# Designing a minibinder for a cyclin-dependent kinase regulatory subunit

A serine in a target loop offers its backbone for hydrogen bonding to a binder strand, with aromatic and acidic side chains close by. This is our site on the cyclin-dependent kinases regulatory subunit from Ascomycota, and our binder has 92 residues. Every structure and change in binding here is computed, not measured.

The target: MATTAKNTAALVSSPPSRKNARSVRSLTDAERARLEEFAELIHYSPRYSDDSHEYRHVMLPKQMLKVIPKEYFDGDTGTLKILYEEEWRGLGITQSLGWEHYETHVPEPWILLFRRSK

The starting binder: QLIALIGLDAAEQREVLGMTSEEGVEFLRRNFPGVRAFNDRPYVMFVFFLVKYLLRSSPAPGRHFKFTLDEDGLISVREISEEEYERLAREQ

Structure prediction before any mutation:
Amino acid sequence: MATTAKNTAALVSSPPSRKNARSVRSLTDAERARLEEFAELIHYSPRYSDDSHEYRHVMLPKQMLKVIPKEYFDGDTGTLKILYEEEWRGLGITQSLGWEHYETHVPEPWILLFRRSK
Amino acid sequence: QLIALIGLDAAEQREVLGMTSEEGVEFLRRNFPGVRAFNDRPYVMFVFFLVKYLLRSSPAPGRHFKFTLDEDGLISVREISEEEYERLAREQ
């Protein structure tokens, strides 16, 4: 009985595109533990919409930015990169399926903009 | 139900794109009576983010937006013509 489970390497890059997405950067256990204390402080807006999408923004506590891995930031603008679902869920953001982080708000990097098709 | 009418000239569009949410809320309250009367700052912030996002798609000499509240209390937006904007503004 060795029950050596070979983990599925489902750390998949995003679909091919002109912008070629970076690989998912998974959190370590230590990083996850430090982030967990902020989860209850995350603020979620109600939804708002246009004809084709629903929108929401999520505001992280500013102190949380100090513990987010620097690989999640754009070094030129200081805002978060567009994060993959695994990544923003790993920060403690809890929301239903279908939401995507679609835009950065450079003046206030702790605000993440989400949308979902209707 | 109609909650705000927002019309922006080209210069105002460029200014909005560079604003923080606090600056955007103040700009909207200062410049648009329906927004000034709308005493829920988080909702004004939603209006600001919708305007800012939509402005990135198509610069124009003037852009006009109608904001409504649906049956569930959620804000939605539609871009409207200058003629419709002026007509609705007169009805308020």

Mutations are always in the binder, and each candidate is built on and compared with the baseline, the best design so far.

1. Does binding go up, go down or stay flat with F49I, L74R and I75H? Binder Phe49 rests against target His57, His105, Ile111 and Leu113, Leu74 meets target Arg47, and Ile75 pairs backbones with target Ser49. Down, in the prediction. No reliable pose emerges; losing the aromatic ring may matter, but the mutations cannot be separated.

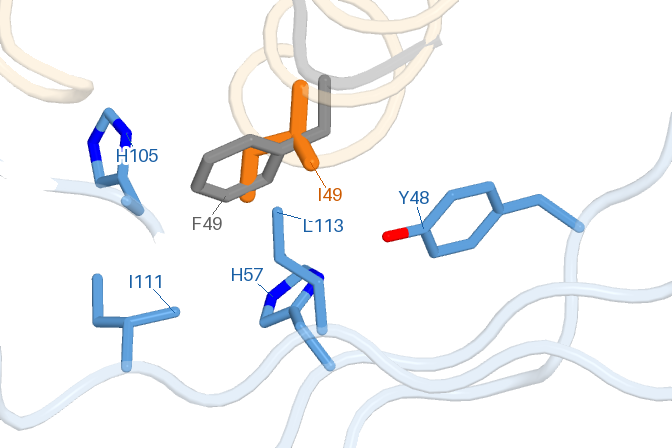
F49I overlaid on the earlier pose near target His57, His105, Ile111 and Leu113, with the old side chain gray, the new orange and target residues blue. Throughout, dashed lines are the polar contacts of just the one model drawn; some don't hold up in repeat predictions, and the text doesn't count them.

2. Would you expect G18A, F46Q and K52Q to help? Gly18 grazes target Pro107, Phe46 covers target Ser45, Pro46, Tyr48 and His57, and Lys52 hydrogen-bonds to target His105. Yes, predicted binding improves greatly, and this becomes the baseline. Gln46 keeps only Tyr48 and Gln52 just brushes His105, while binder Leu50 gains packing on target Ser49, and Ile75 on Tyr48. Perhaps removing the ring lets its neighbours settle closer.

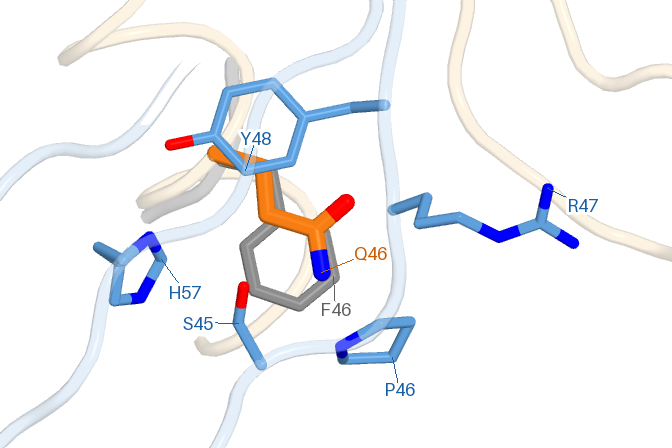
F46Q beside target Ser45, Pro46, Tyr48 and His57.

3. What's the likely effect of L50P, L54A and R56K? Leu50 lies against target Tyr48, Ser49 and Tyr55, Leu54 skims target Asp50, and Arg56 forms a salt bridge with target Glu103. A large predicted loss, with no dependable pose. Proline lacks a backbone amide hydrogen and probably disrupts helix 4, which carries all three positions.

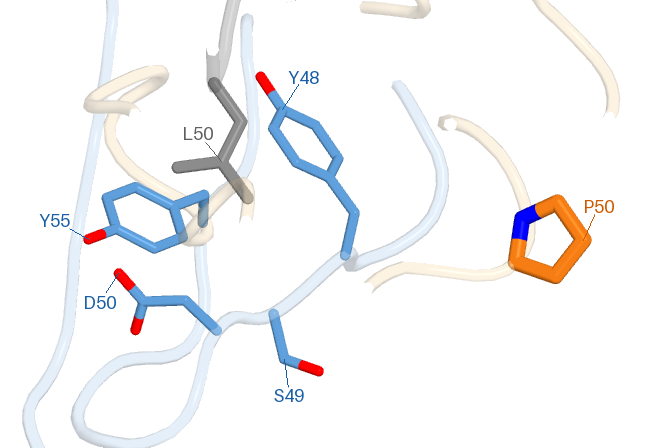
L50P overlaid on the earlier pose near target Tyr48, Ser49 and Tyr55.

4. Up, down or flat for M19E, L50F, I75V and V77F? Met19 brushes target His105 and Pro107, Leu50 meets target Tyr48 and Tyr55, and Ile75 and Val77 hold target Ser49's backbone. Sharply down, as modelled. Phe50 keeps leucine's partners, Val75 loses Tyr48, and Phe77 adds packing on target Ser49 and Asp50. The larger rings may crowd this patch.

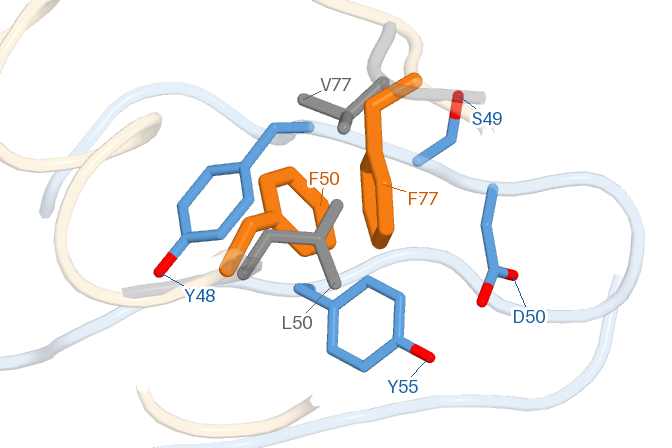
L50F and V77F beside target Tyr48, Ser49, Asp50 and Tyr55.

5. Should Q46K, L54M and R78A help the binder engage? Gln46 leans on target Tyr48, Leu54 grazes target Asp50, and Arg78 pairs its charge with target Asp51. No, they are predicted to hinder it badly. The pose is uncertain, but alanine cannot form that salt bridge, a plausible part of the cost.

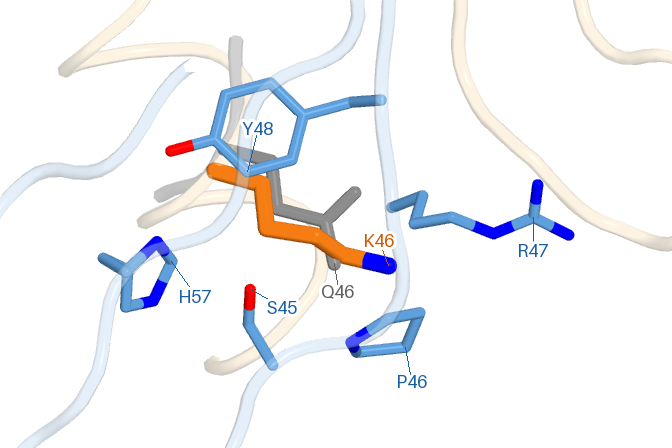
Q46K overlaid on the earlier pose near target Arg47, Tyr48 and His57.

6. What should follow from E22D, F48M, S76T and R78M? The first three positions lightly touch target Glu108, His105 and Ser49, respectively, and Arg78 bridges to target Asp51. A large computed loss. Thr76 gains a hydrogen bond to Ser49, but the binder shifts, Asp22 and Met48 lose contact, and Met78 scarcely reaches Asp51. The missing charge pair may contribute.

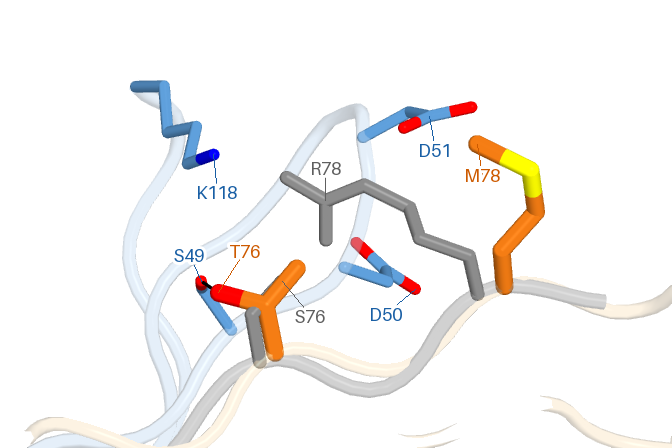
R78M and S76T beside target Ser49, Asp50 and Asp51.

7. Which way does binding move with G7A, Y53A, L54H and I75V? Gly7 has no lasting contact, while Tyr53 sits against target Tyr55 and Tyr102 and hydrogen-bonds to target Arg115. Leu54 skims target Asp50, and Ile75 meets target Tyr48 and Ser49. Up, by prediction, and all four mutations carry forward. His54 packs against and hydrogen-bonds to Asp50, Val75 keeps its partners, and binder Phe49 reaches Tyr48. These gains may outweigh the contacts lost with the tyrosine.

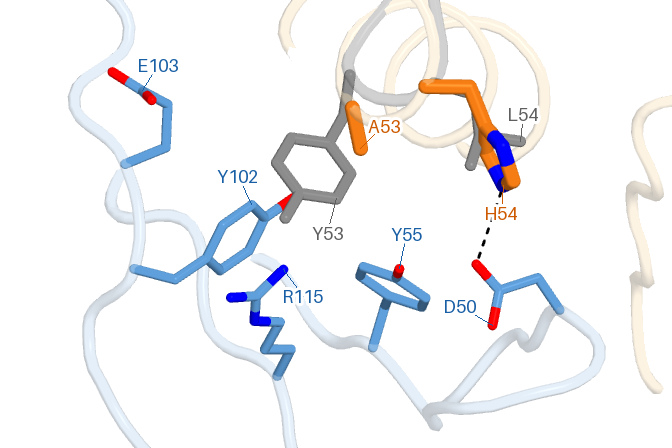
Y53A and L54H beside target Asp50, Tyr55, Tyr102 and Arg115.

8. Would S57A, L74E and E82R help? Only Leu74 has a steady partner, target Tyr48. No, predicted binding falls. Glu74 gives up that packing and merely brushes target Arg47, while Ala57 and Arg82 make no lasting contact. The contacts do not establish which mutation is responsible.

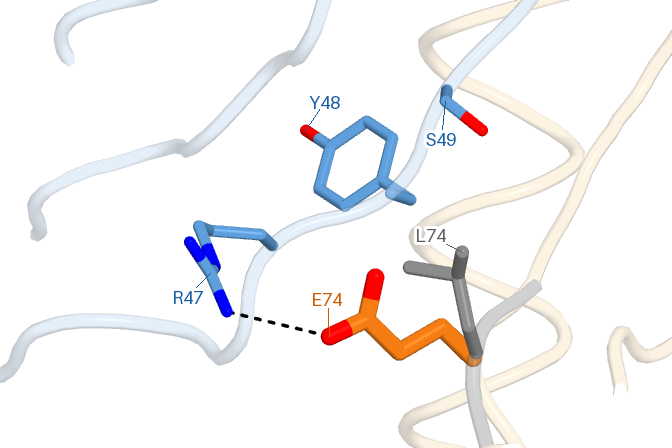
L74E beside target Arg47, Tyr48 and Ser49.

9. What's the likely effect of V75M, S76A and R78F, all in strand 3? Val75 meets target Tyr48 and Ser49, Ser76 hydrogen-bonds to Ser49, and Arg78 rests on target Asp51. A loss in modelled binding. Met75 preserves its contacts, but Ala76 loses the hydrogen bond and Phe78 sets a nonpolar ring against Asp51. This stretch seems to prefer polar partners.

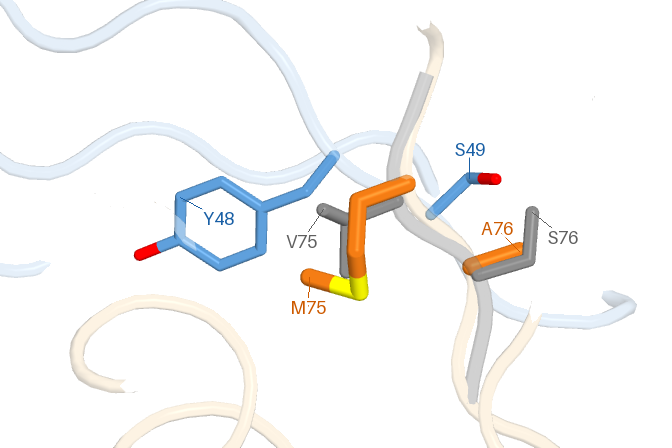
V75M and S76A beside target Tyr48 and Ser49.

10. Up, down or flat with S21E, L74K and R78M? Ser21 hydrogen-bonds to target Glu108, Leu74 touches target Tyr48, and Arg78 touches target Asp51. Far down, in the computation. The pose moves, and although Lys74 gains a salt bridge to target Glu54, Glu21 sits near Glu108. Repulsion there, with the loss of arginine's charge, probably outweighs the new bridge.

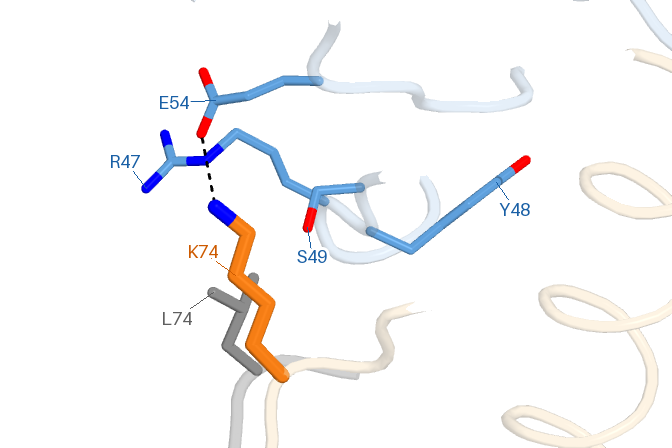
L74K beside target Arg47, Tyr48 and Glu54.

11. Would you expect F48H, H54E and V77F to aid engagement? Phe48 grazes target His105, His54 hydrogen-bonds to target Asp50, and Val77 pairs with target Ser49. No, a steep decline is predicted. The backbone pairing survives, but His48 loses contact and Glu54 faces Asp50, probably replacing a hydrogen bond with repulsion.

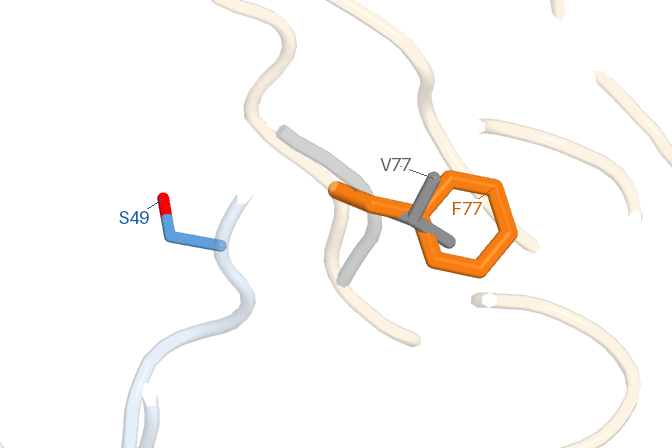
V77F beside target Ser49.

12. What do F49E, L50M and R78L do? Phe49 nestles among target Tyr48, His57, His105, Ile111 and Leu113, Leu50 meets target Tyr48 and Tyr55, and Arg78 meets target Asp51. They bring a large predicted loss and no trustworthy pose. Burying glutamate against nonpolar side chains is costly, making F49E a reasonable suspect.

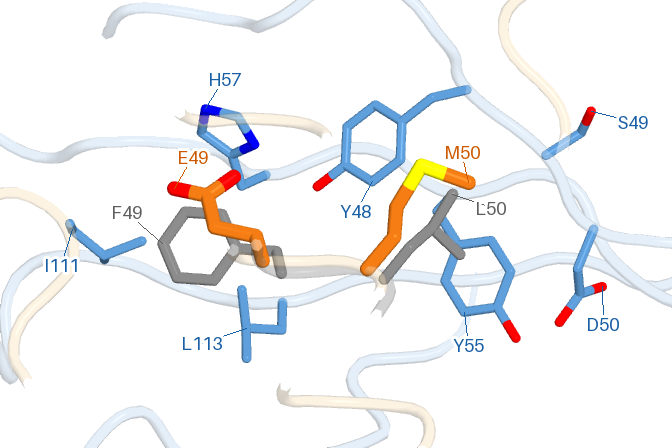
F49E and L50M overlaid on the earlier pose near target Tyr48, Tyr55, Ile111 and Leu113.

13. Does binding rise, fall or hold with F49I, L50I and V77F? Phe49 fills that same patch, Leu50 spans target Tyr48, Ser49 and Tyr55, and Val77 pairs with Ser49. It falls steeply, as modelled. Ile49 retains only target His57 and Ile50 only Tyr48. Phe77 spreads onto target Asp50 and Tyr55, while binder His54 loses Asp50. Despite new hydrogen bonds elsewhere, hydrophobic side chains of a different shape appear to be poor substitutes.

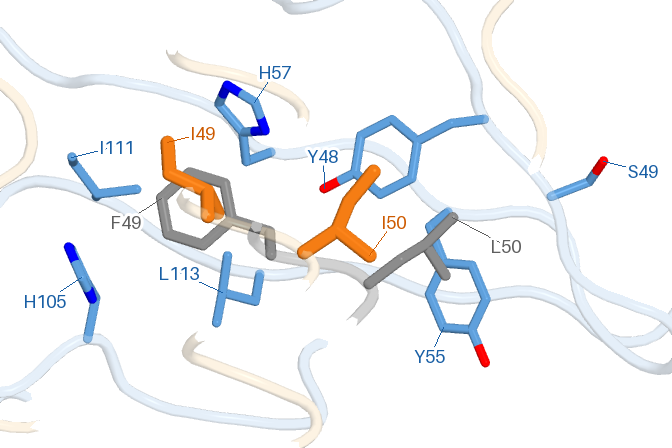
F49I and L50I beside target Tyr48, Tyr55, His57 and Leu113.

14. Should Q46N, F48Y, R56E and V75E help? Gln46 and Val75 lean on target Tyr48, Val75 also pairs with target Ser49, Phe48 skims target His105, and Arg56 bridges to target Glu103. No, predicted binding is much weaker. The binder shifts, Glu56 confronts Glu103, and Glu75 loses both packing and backbone pairing. The new acids seem the likeliest cause, since Asn46 and binder Tyr48 keep their contacts.

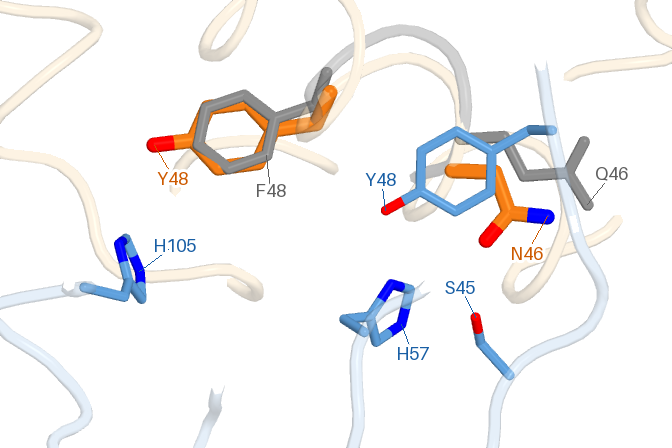
Q46N and F48Y near target Tyr48, His57 and His105, with the old binder overlaid on the new pose.

15. What's the likely result of M19L, M45L and L50E? Met19 brushes target His105 and Pro107, Met45 rests on target His57, and Leu50 lies against target Tyr48, Ser49 and Tyr55. A large computed loss, without a settled pose. A charge probably fits poorly where leucine covers aromatic rings.

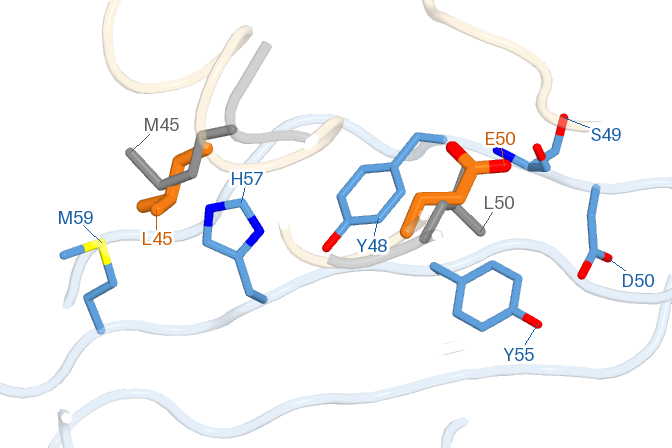
L50E and M45L overlaid on the earlier pose near target Tyr48, Tyr55 and His57.

16. Up, down or flat for M19Q, S21N and S76N? Met19 grazes target His105 and Pro107, while Ser21 and Ser76 hydrogen-bond to target Glu108 and Ser49, respectively. Down, by prediction. Both asparagines keep those bonds, and Asn21 even adds packing, so the contacts leave this loss unexplained.

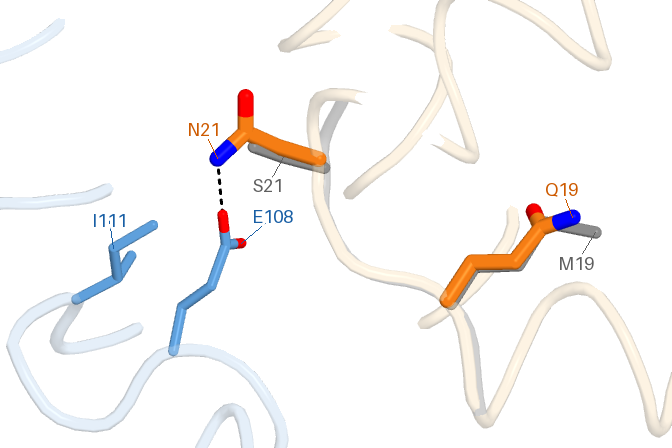
S21N and M19Q with target Glu108 and Ile111.

17. Would you expect E12Q, L74E and S81T to help? Glu12 and Ser81 have no steady target partner, and Leu74 rests on target Tyr48. Yes, predicted binding improves, and this becomes the baseline. Glu74 only skims target Arg47, and binder Met45 leaves target His57, neither of which explains the gain. L74E also appears in the losing candidate 8, so the accompanying mutations may decide the result.

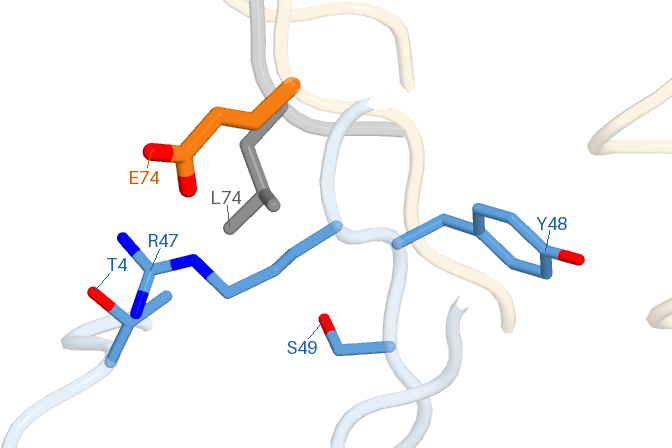
L74E with target Thr4, Arg47, Tyr48 and Ser49.

Candidate 17 is the best overall, predicted to bind far better than the start, with a confidently modelled interface. It carries G7A, E12Q, G18A, F46Q, K52Q, Y53A, L54H, L74E, I75V and S81T.

Its sequence: QLIALIALDAAQQREVLAMTSEEGVEFLRRNFPGVRAFNDRPYVMQVFFLVQAHLRSSPAPGRHFKFTLDEDGEVSVREITEEEYERLAREQ

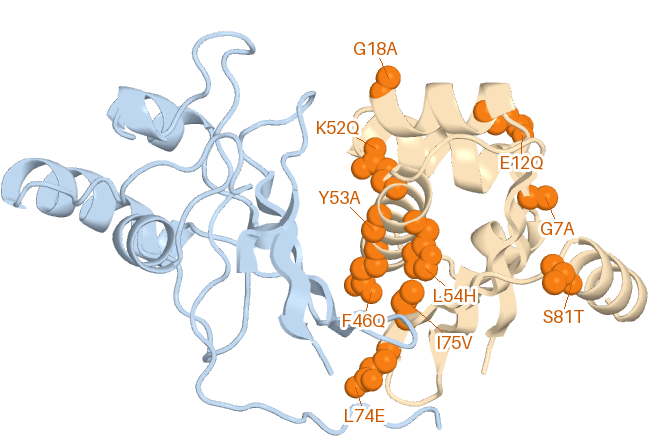
The whole final complex, with the target pale blue, the binder pale orange and side chains that differ from the start as orange spheres.

So what does this target want? Because mutations come in groups, each preference is an inference. At the centre, the predictions favor an aromatic Phe49 against target Tyr48, His57, His105, Ile111 and Leu113, with Leu50 against target Tyr48 and Tyr55. Alongside, they favor compact Val75 and Val77 pairing backbones with target Ser49. Around the acidic rim, they favor hydrogen-bond donors and positive charges: binder Ser21 for Glu108, His54 for Asp50, Arg56 for Glu103 and Arg78 for Asp51. Binder positions 46 and 53 need no ring, and do well as glutamine and alanine.

The predictions disfavor acids facing that rim or entering the central patch, proline in helix 4, replacements for Phe49, Leu50 or Arg78, and a bulky ring at binder position 77.